# Reading a nanobody's interface with a DUF2283 domain, residue by residue

Target, a bacterial DUF2283 domain-containing protein: MKPQVKYNKNSNILSIKLSKKKSVDSEIKGNIVIDFDENGEIVNIEIMKINLNEFAKIQKLASLRDLVKV

Starting binder, a nanobody, with residues counted straight along the chain: QVQLQESGGGLVQAGGSLRLSCAASGSNVSNGVMTWYRQAPGKQREWVATMLFGGIISYASSVEGRFTLSRDNAKNTVYLQMNSLKPEDTAVYYCNLLLRGKDYWGQGTQVTVSS

The predicted pose of the binder on its target:
Amino acid sequence: MKPQVKYNKNSNILSIKLSKKKSVDSEIKGNIVIDFDENGEIVNIEIMKINLNEFAKIQKLASLRDLVKV
Amino acid sequence: QVQLQESGGGLVQAGGSLRLSCAASGSNVSNGVMTWYRQAPGKQREWVATMLFGGIISYASSVEGRFTLSRDNAKNTVYLQMNSLKPEDTAVYYCNLLLRGKDYWGQGTQVTVSS
């Protein structure tokens, strides 16, 4: 599936959903939470403490398209 | 086999700069989550900065504004540019690649900042 990007400006959380599979494990790296399925593939990324200015910078990254690559 | 090699550490005076490199083989760094950690003697390992495979970057508050992550996909290398170095930045710096649910670690590179 193509990445589904959601920004919640009330909570300052950016969510990037990469798969519909169920999350069974997570890793935390600073303000980033990474969720994995049972095969170790990433299903979701949450980035906390992101304000609108930071989100605008992320939206301008052509690399958001790179999240859908193999 | 995925392998990571850090380089660029050394001795530098406070206020100085260093650029650390993490060169990968066996997989593309753009396919995973690259993280720098550091560990000073007698202390727990500290998260420094993370680059997601989309190029989204987050920094620890202690280094934000002074350290910059970047990536060169052609060289399969991630860089940590460290400016305005302080003695408290003295540590062994490790790069980590999270790829397909596995963590791969480099051997570490020593950064020593003298006052």

Structures and outcomes alike are computed: each effect is a model's judgement of the interface, and no experiment has confirmed it.

## CDR2 facing Ile32, Ile45 and Leu67

What happens in round 1 if Thr50→Asp and Phe53→Trp are made together in CDR2? In the starting design, the binder's Thr50 rests on the target's Lys29 and Ile32, while Phe53 sits among the target's Leu18, Ile42, Ile45 and Leu67.

Result: The pair is predicted to impair binding strongly, and the working design stays as it was. The model finds no placement it trusts, so new contacts can't be read. Asp brings a charge near Ile32 and Trp is bulkier than Phe; either could be at fault, and this round can't separate them.

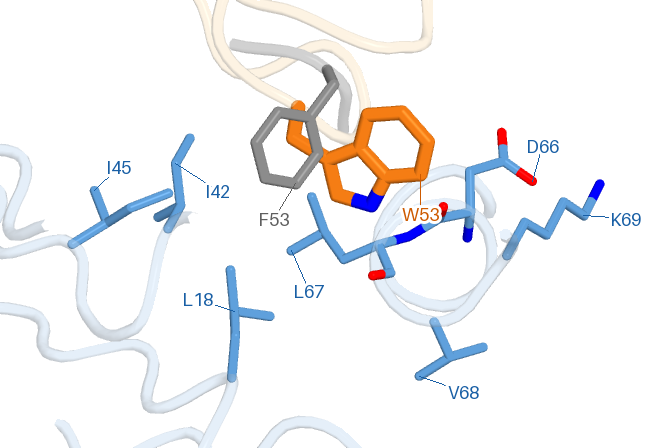
Close-up of Phe53→Trp laid onto the earlier design's pose, with the old side chain gray, the new one orange and the target's residues blue, including Leu18, Ile42, Ile45 and Leu67. Here and below, any dashes link polar atoms that lie close in one sampled model; a bond that most other predictions lack is treated as absent in the text.

Can the same position hold a positive charge? Round 2 tries Phe53→Arg alone, again replacing the ring that touches the target's Leu18, Ile42, Ile45 and Leu67.

Result: Binding is predicted to be strongly impaired, and the edit is dropped. The modelled complex is too uncertain to show what Arg53 would touch. The likely reason is that a charged side chain is poorly matched to four nonpolar neighbours.

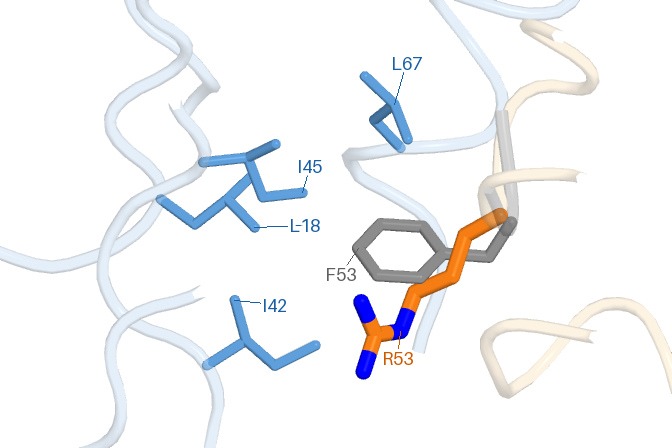
Close-up of Phe53→Arg laid onto the earlier design's pose, with the target's Leu18, Ile42, Ile45 and Leu67.

What if negative charge is added in CDR2 and removed from CDR3? Round 3 combines Ser58→Glu with Asp103→Gly. The binder's Ser58 hydrogen-bonds to the target's Asn31 and touches Ile32; its Asp103 lies close to the target's Glu27, a charge of the same sign.

Result: This combination is predicted to impair binding strongly, so neither edit is kept. No dependable arrangement emerges. A charge beside Ile32 may be costly, but the loss can't be assigned to one edit.

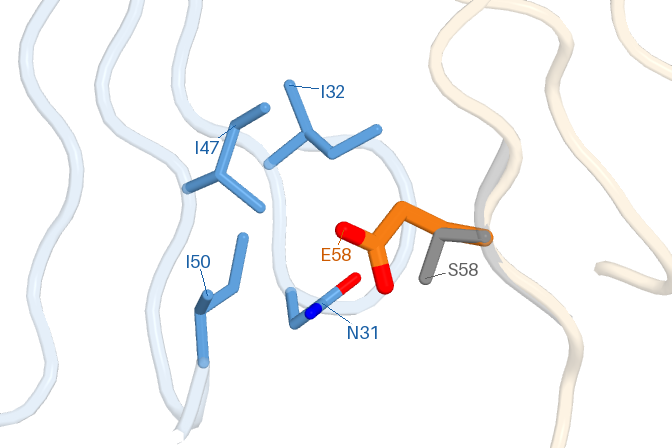
Close-up of Ser58→Glu laid onto the earlier design's pose, with the target's Asn31, Ile32, Ile47 and Ile50.

Would a larger polar but uncharged side chain do at the same place? Round 4 makes Ser58→Asn, starting from the same hydrogen bond to the target's Asn31 and the same contact with Ile32.

Result: It is predicted to impair binding, though less severely than the rounds before it, and Ser58 remains. The new contacts are not reliably modelled. Asn can still hydrogen-bond, so its polar bulk near Ile32 is a possible reason rather than a demonstrated one.

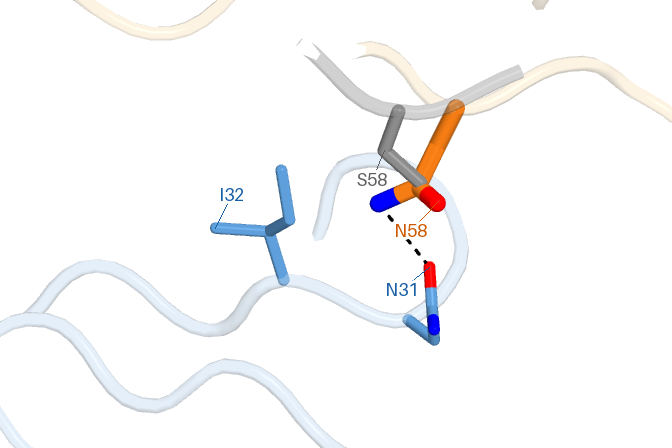
Close-up of Ser58→Asn, with the target's Asn31 and Ile32.

And a nonpolar one? Round 5 makes Ser58→Val, giving up the hydroxyl that bonds to the target's Asn31 while keeping a side chain next to Ile32.

Result: Val58 is predicted to improve binding and joins the working design. It now touches the target's Ile32 and Ile47, and the binder's Trp47 gains contact with Asn31. Other contacts fade: Tyr37 with Lys29, Leu52 with Ile32, and Ile56 with Ile47. The gain probably comes from matching a nonpolar side chain to nonpolar neighbours.

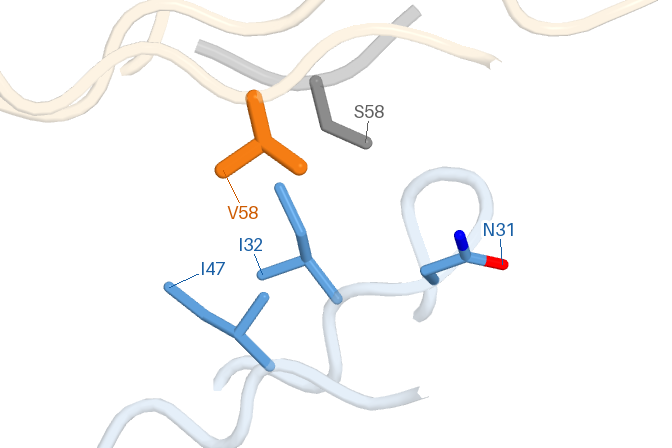
Close-up of Ser58→Val, with the target's Asn31, Ile32 and Ile47.

## CDR3 facing Glu41

Is the charge at position 100 needed, or would a large aromatic ring serve? Round 6 makes Arg100→Trp in CDR3, where the binder's Arg100 forms a salt bridge with the target's Glu41.

Result: A strong impairment of binding is predicted, and Arg100 stays. Trp100 has no trustworthy modelled position. Trp carries no positive charge to pair with Glu41, which is the simplest explanation.

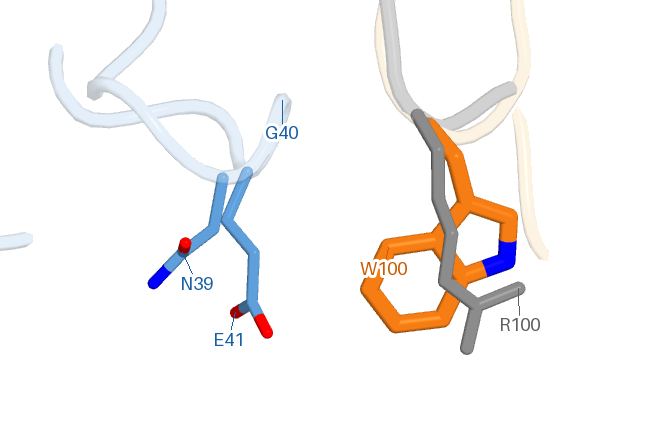
Close-up of Arg100→Trp, with the target's Asn39, Gly40 and Glu41.

## CDR2 facing Ile32 and Ile58

How much side chain does position 56 need? Round 7 trims it with Ile56→Ala. In the working design, the binder's Ile56 rests against the target's Ile58.

Result: Binding is predicted to be strongly impaired, and Ile56 is retained. What Ala56 contacts remains unclear in the model. A shorter side chain offers less nonpolar surface to Ile58, which probably contributes.

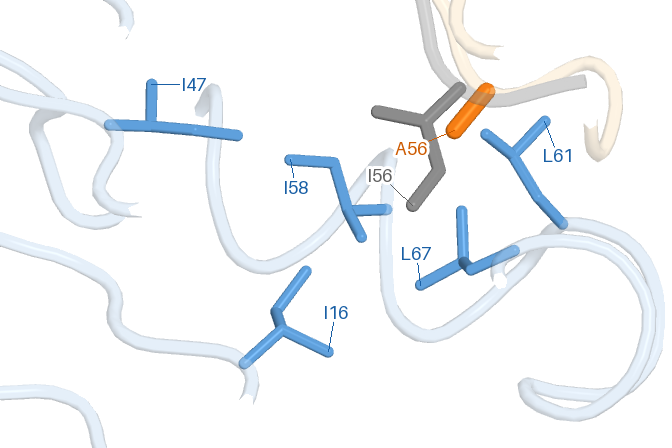
Close-up of Ile56→Ala, with the target's Ile16, Ile47, Ile58, Leu61 and Leu67.

What if the side chain goes altogether? Round 8 makes Ile56→Gly, removing everything that meets the target's Ile58.

Result: The edit is again predicted to impair binding strongly, and it is not carried forward. The model offers no firm contacts for Gly56. With no side chain left, the nonpolar contact has nothing to supply it.

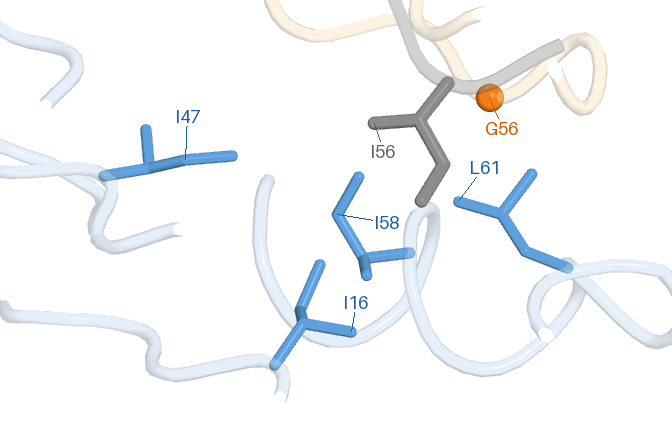
Close-up of Ile56→Gly, with the target's Ile16, Ile47, Ile58 and Leu61.

If Val suits position 58, does a nonpolar side chain also suit position 50? Round 9 makes Thr50→Ile, where the binder's Thr50 touches the target's Ile32.

Result: No such benefit appears: the edit is predicted to impair binding strongly, and Thr50 stays. Ile50 can't be placed with confidence. Polarity alone would not foretell this, since Ile32 is nonpolar; the greater bulk of Ile is a plausible cause.

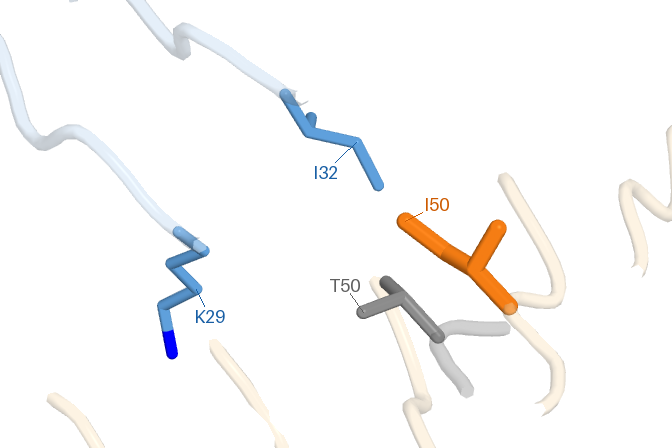
Close-up of Thr50→Ile, with the target's Lys29 and Ile32.

## CDR3 and its neighbours near Phe36, Gly40 and Glu41

Can a single methyl group be added at position 101? Round 10 makes Gly101→Ala in CDR3. The binder's Gly101 shares a backbone-to-backbone hydrogen bond with the target's Gly40.

Result: Ala101 is predicted to improve binding and is carried forward. It now touches the target's Phe36, although the backbone bond to Gly40 is not seen in this round's model. The methyl's small nonpolar surface next to an aromatic ring likely helps.

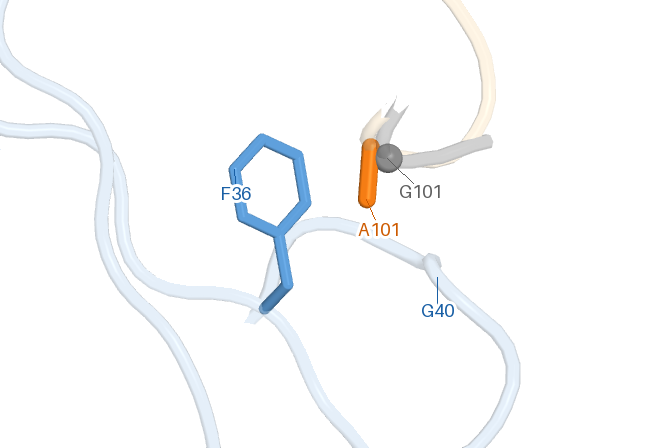
Close-up of Gly101→Ala, with the target's Phe36 and Gly40.

What does a swap do where the binder has no lasting contact? Round 11 makes Leu99→Ile in CDR3; Leu99 holds on to no target residue.

Result: Binding is predicted to be essentially unchanged, and the working design keeps Leu99. Ile99 finds no lasting contact either. The two side chains are alike in size and polarity, so a neutral result is unsurprising.

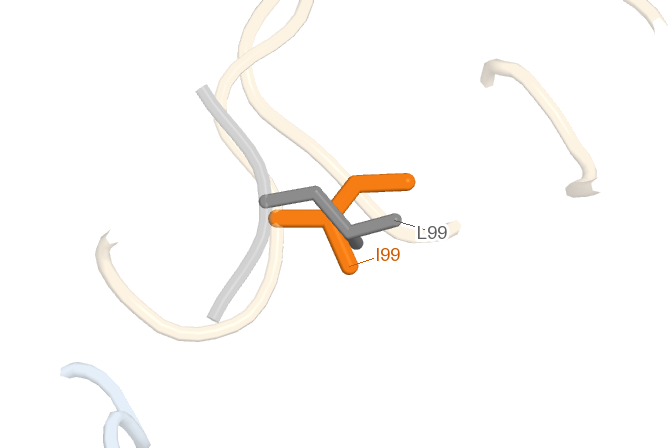
Close-up of Leu99→Ile, with no target residue close enough to be drawn.

Does the shape of the side chain matter at position 56, if its size is kept? Round 12 makes Ile56→Leu, starting from the contact between the binder's Ile56 and the target's Ile58.

Result: The swap is predicted to impair binding, and Ile56 stays. Leu56 still touches Ile58, so the contacts don't explain the loss.

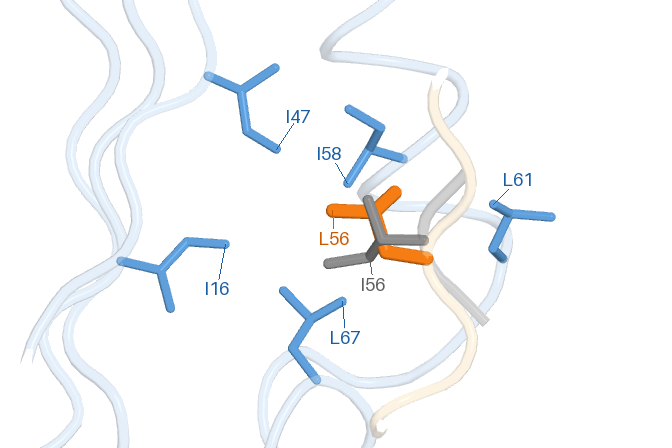
Close-up of Ile56→Leu, with the target's Ile16, Ile47, Ile58, Leu61 and Leu67.

Can the positive charge at position 100 sit on a different side chain? Round 13 pairs Arg100→Lys with Asn31→Gly in CDR1. By now the binder's Arg100 makes only light contact with the target's Gly40 and Glu41, and its Asn31 has no lasting contact.

Result: Together these edits are predicted to improve binding, and both enter the working design. Lys100 lies against Glu41 and forms a salt bridge with it; Ala101 also gains contact with Gly40. Gly31 still touches nothing steadily. Opposite charges meeting at Glu41 may account for the gain, but the share due to each edit is unknown.

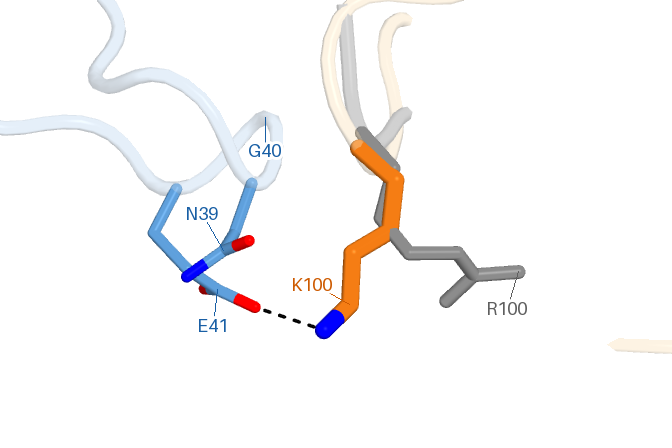
Close-up of Arg100→Lys, with the target's Asn39, Gly40 and Glu41.

## CDR2 and CDR3 beside the strands

Does position 50 take the other branched nonpolar side chain, Leu? Round 14 makes Thr50→Leu, replacing the binder residue that touches the target's Ile32.

Result: Binding is predicted to be strongly impaired, and Thr50 holds its place. Leu50's contacts can't be read reliably. As with Ile, extra bulk is the likely problem.

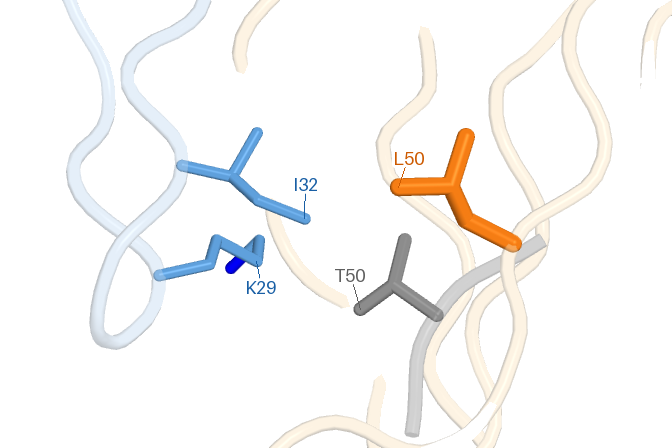
Close-up of Thr50→Leu, with the target's Lys29 and Ile32.

What does a negative charge do at position 58, now occupied by Val? Round 15 makes Val58→Asp, where the binder's Val58 touches the target's Ile32 and Ile47.

Result: The edit is predicted to impair binding strongly, and Val58 is kept. Asp58 still meets Ile32 but not Ile47. Thr50 gains Lys29, while Trp47 loses Asn31 and Ala101 loses Gly40. A charge among nonpolar residues is the probable reason.

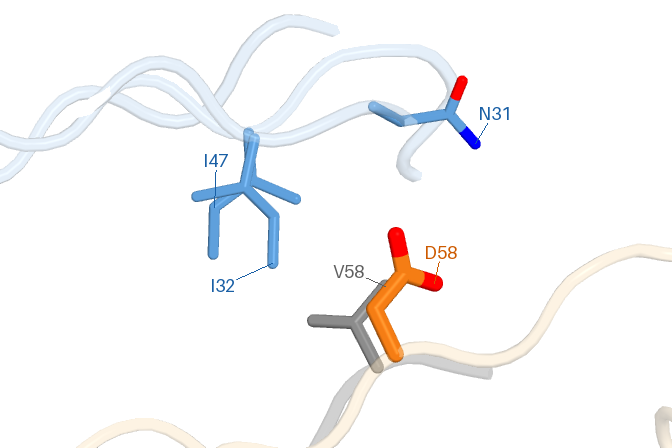
Close-up of Val58→Asp, with the target's Asn31, Ile32 and Ile47.

Could two aromatic side chains work at positions 53 and 103? Round 16 combines Phe53→Tyr with Asp103→Trp. The binder's Phe53 touches the target's Leu18, Ile45 and Leu67; its Asp103 forms a salt bridge with Lys29 while lying near the like-charged Glu27.

Result: The pair is predicted to impair binding strongly, and neither edit is adopted. The model gives no reliable new contacts. Tyr adds a polar group and Trp loses the charge that pairs with Lys29, but the two effects can't be told apart.

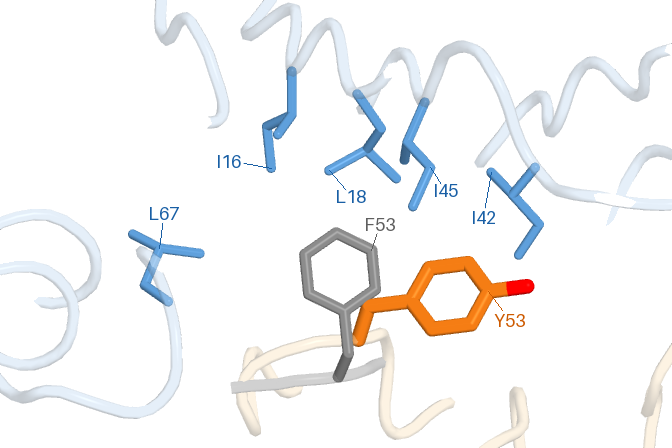
Close-up of Phe53→Tyr laid onto the earlier design's pose, with the target's Ile16, Leu18, Ile42, Ile45 and Leu67.

The overall best is therefore the design from round 13, with Asn31→Gly, Ser58→Val, Arg100→Lys and Gly101→Ala. It is predicted to bind much better than the start, though the model is only moderately confident in its interface.

Final design: QVQLQESGGGLVQAGGSLRLSCAASGSNVSGGVMTWYRQAPGKQREWVATMLFGGIIVYASSVEGRFTLSRDNAKNTVYLQMNSLKPEDTAVYYCNLLLKAKDYWGQGTQVTVSS

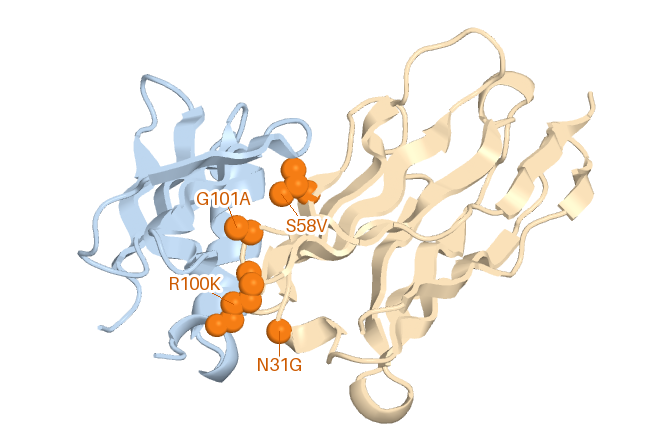
The whole final complex, target pale blue and binder pale orange, with the side chains that differ from the start as orange spheres.

## What this target wants from a binder

The predictions favor a nonpolar CDR2 against the target's isoleucines and leucines. Position 58 does best with Val; Asn and Asp each do worse alone. Position 56 favors Ile over Leu, Ala or Gly. Position 53 favors Phe: Arg fails alone, whereas Trp and Tyr were tried only alongside other edits. Position 50 is the exception, favoring the modest, polar Thr over bulkier Ile or Leu.

In CDR3, a positive charge at position 100 suits the target's Glu41, and small Ala suits position 101 beside Phe36 and Gly40. Asp103 pairs with Lys29 but sits near Glu27, and its value is unresolved because it changed only in company. Val33, Trp47, Leu52 and Leu98 also touch the target in the final model, but were never edited.

What the predictions advise against is charge beside Ile32 and Ile47 or in the Leu18, Ile45 and Leu67 group, added bulk at position 50, and a trimmed side chain at position 56.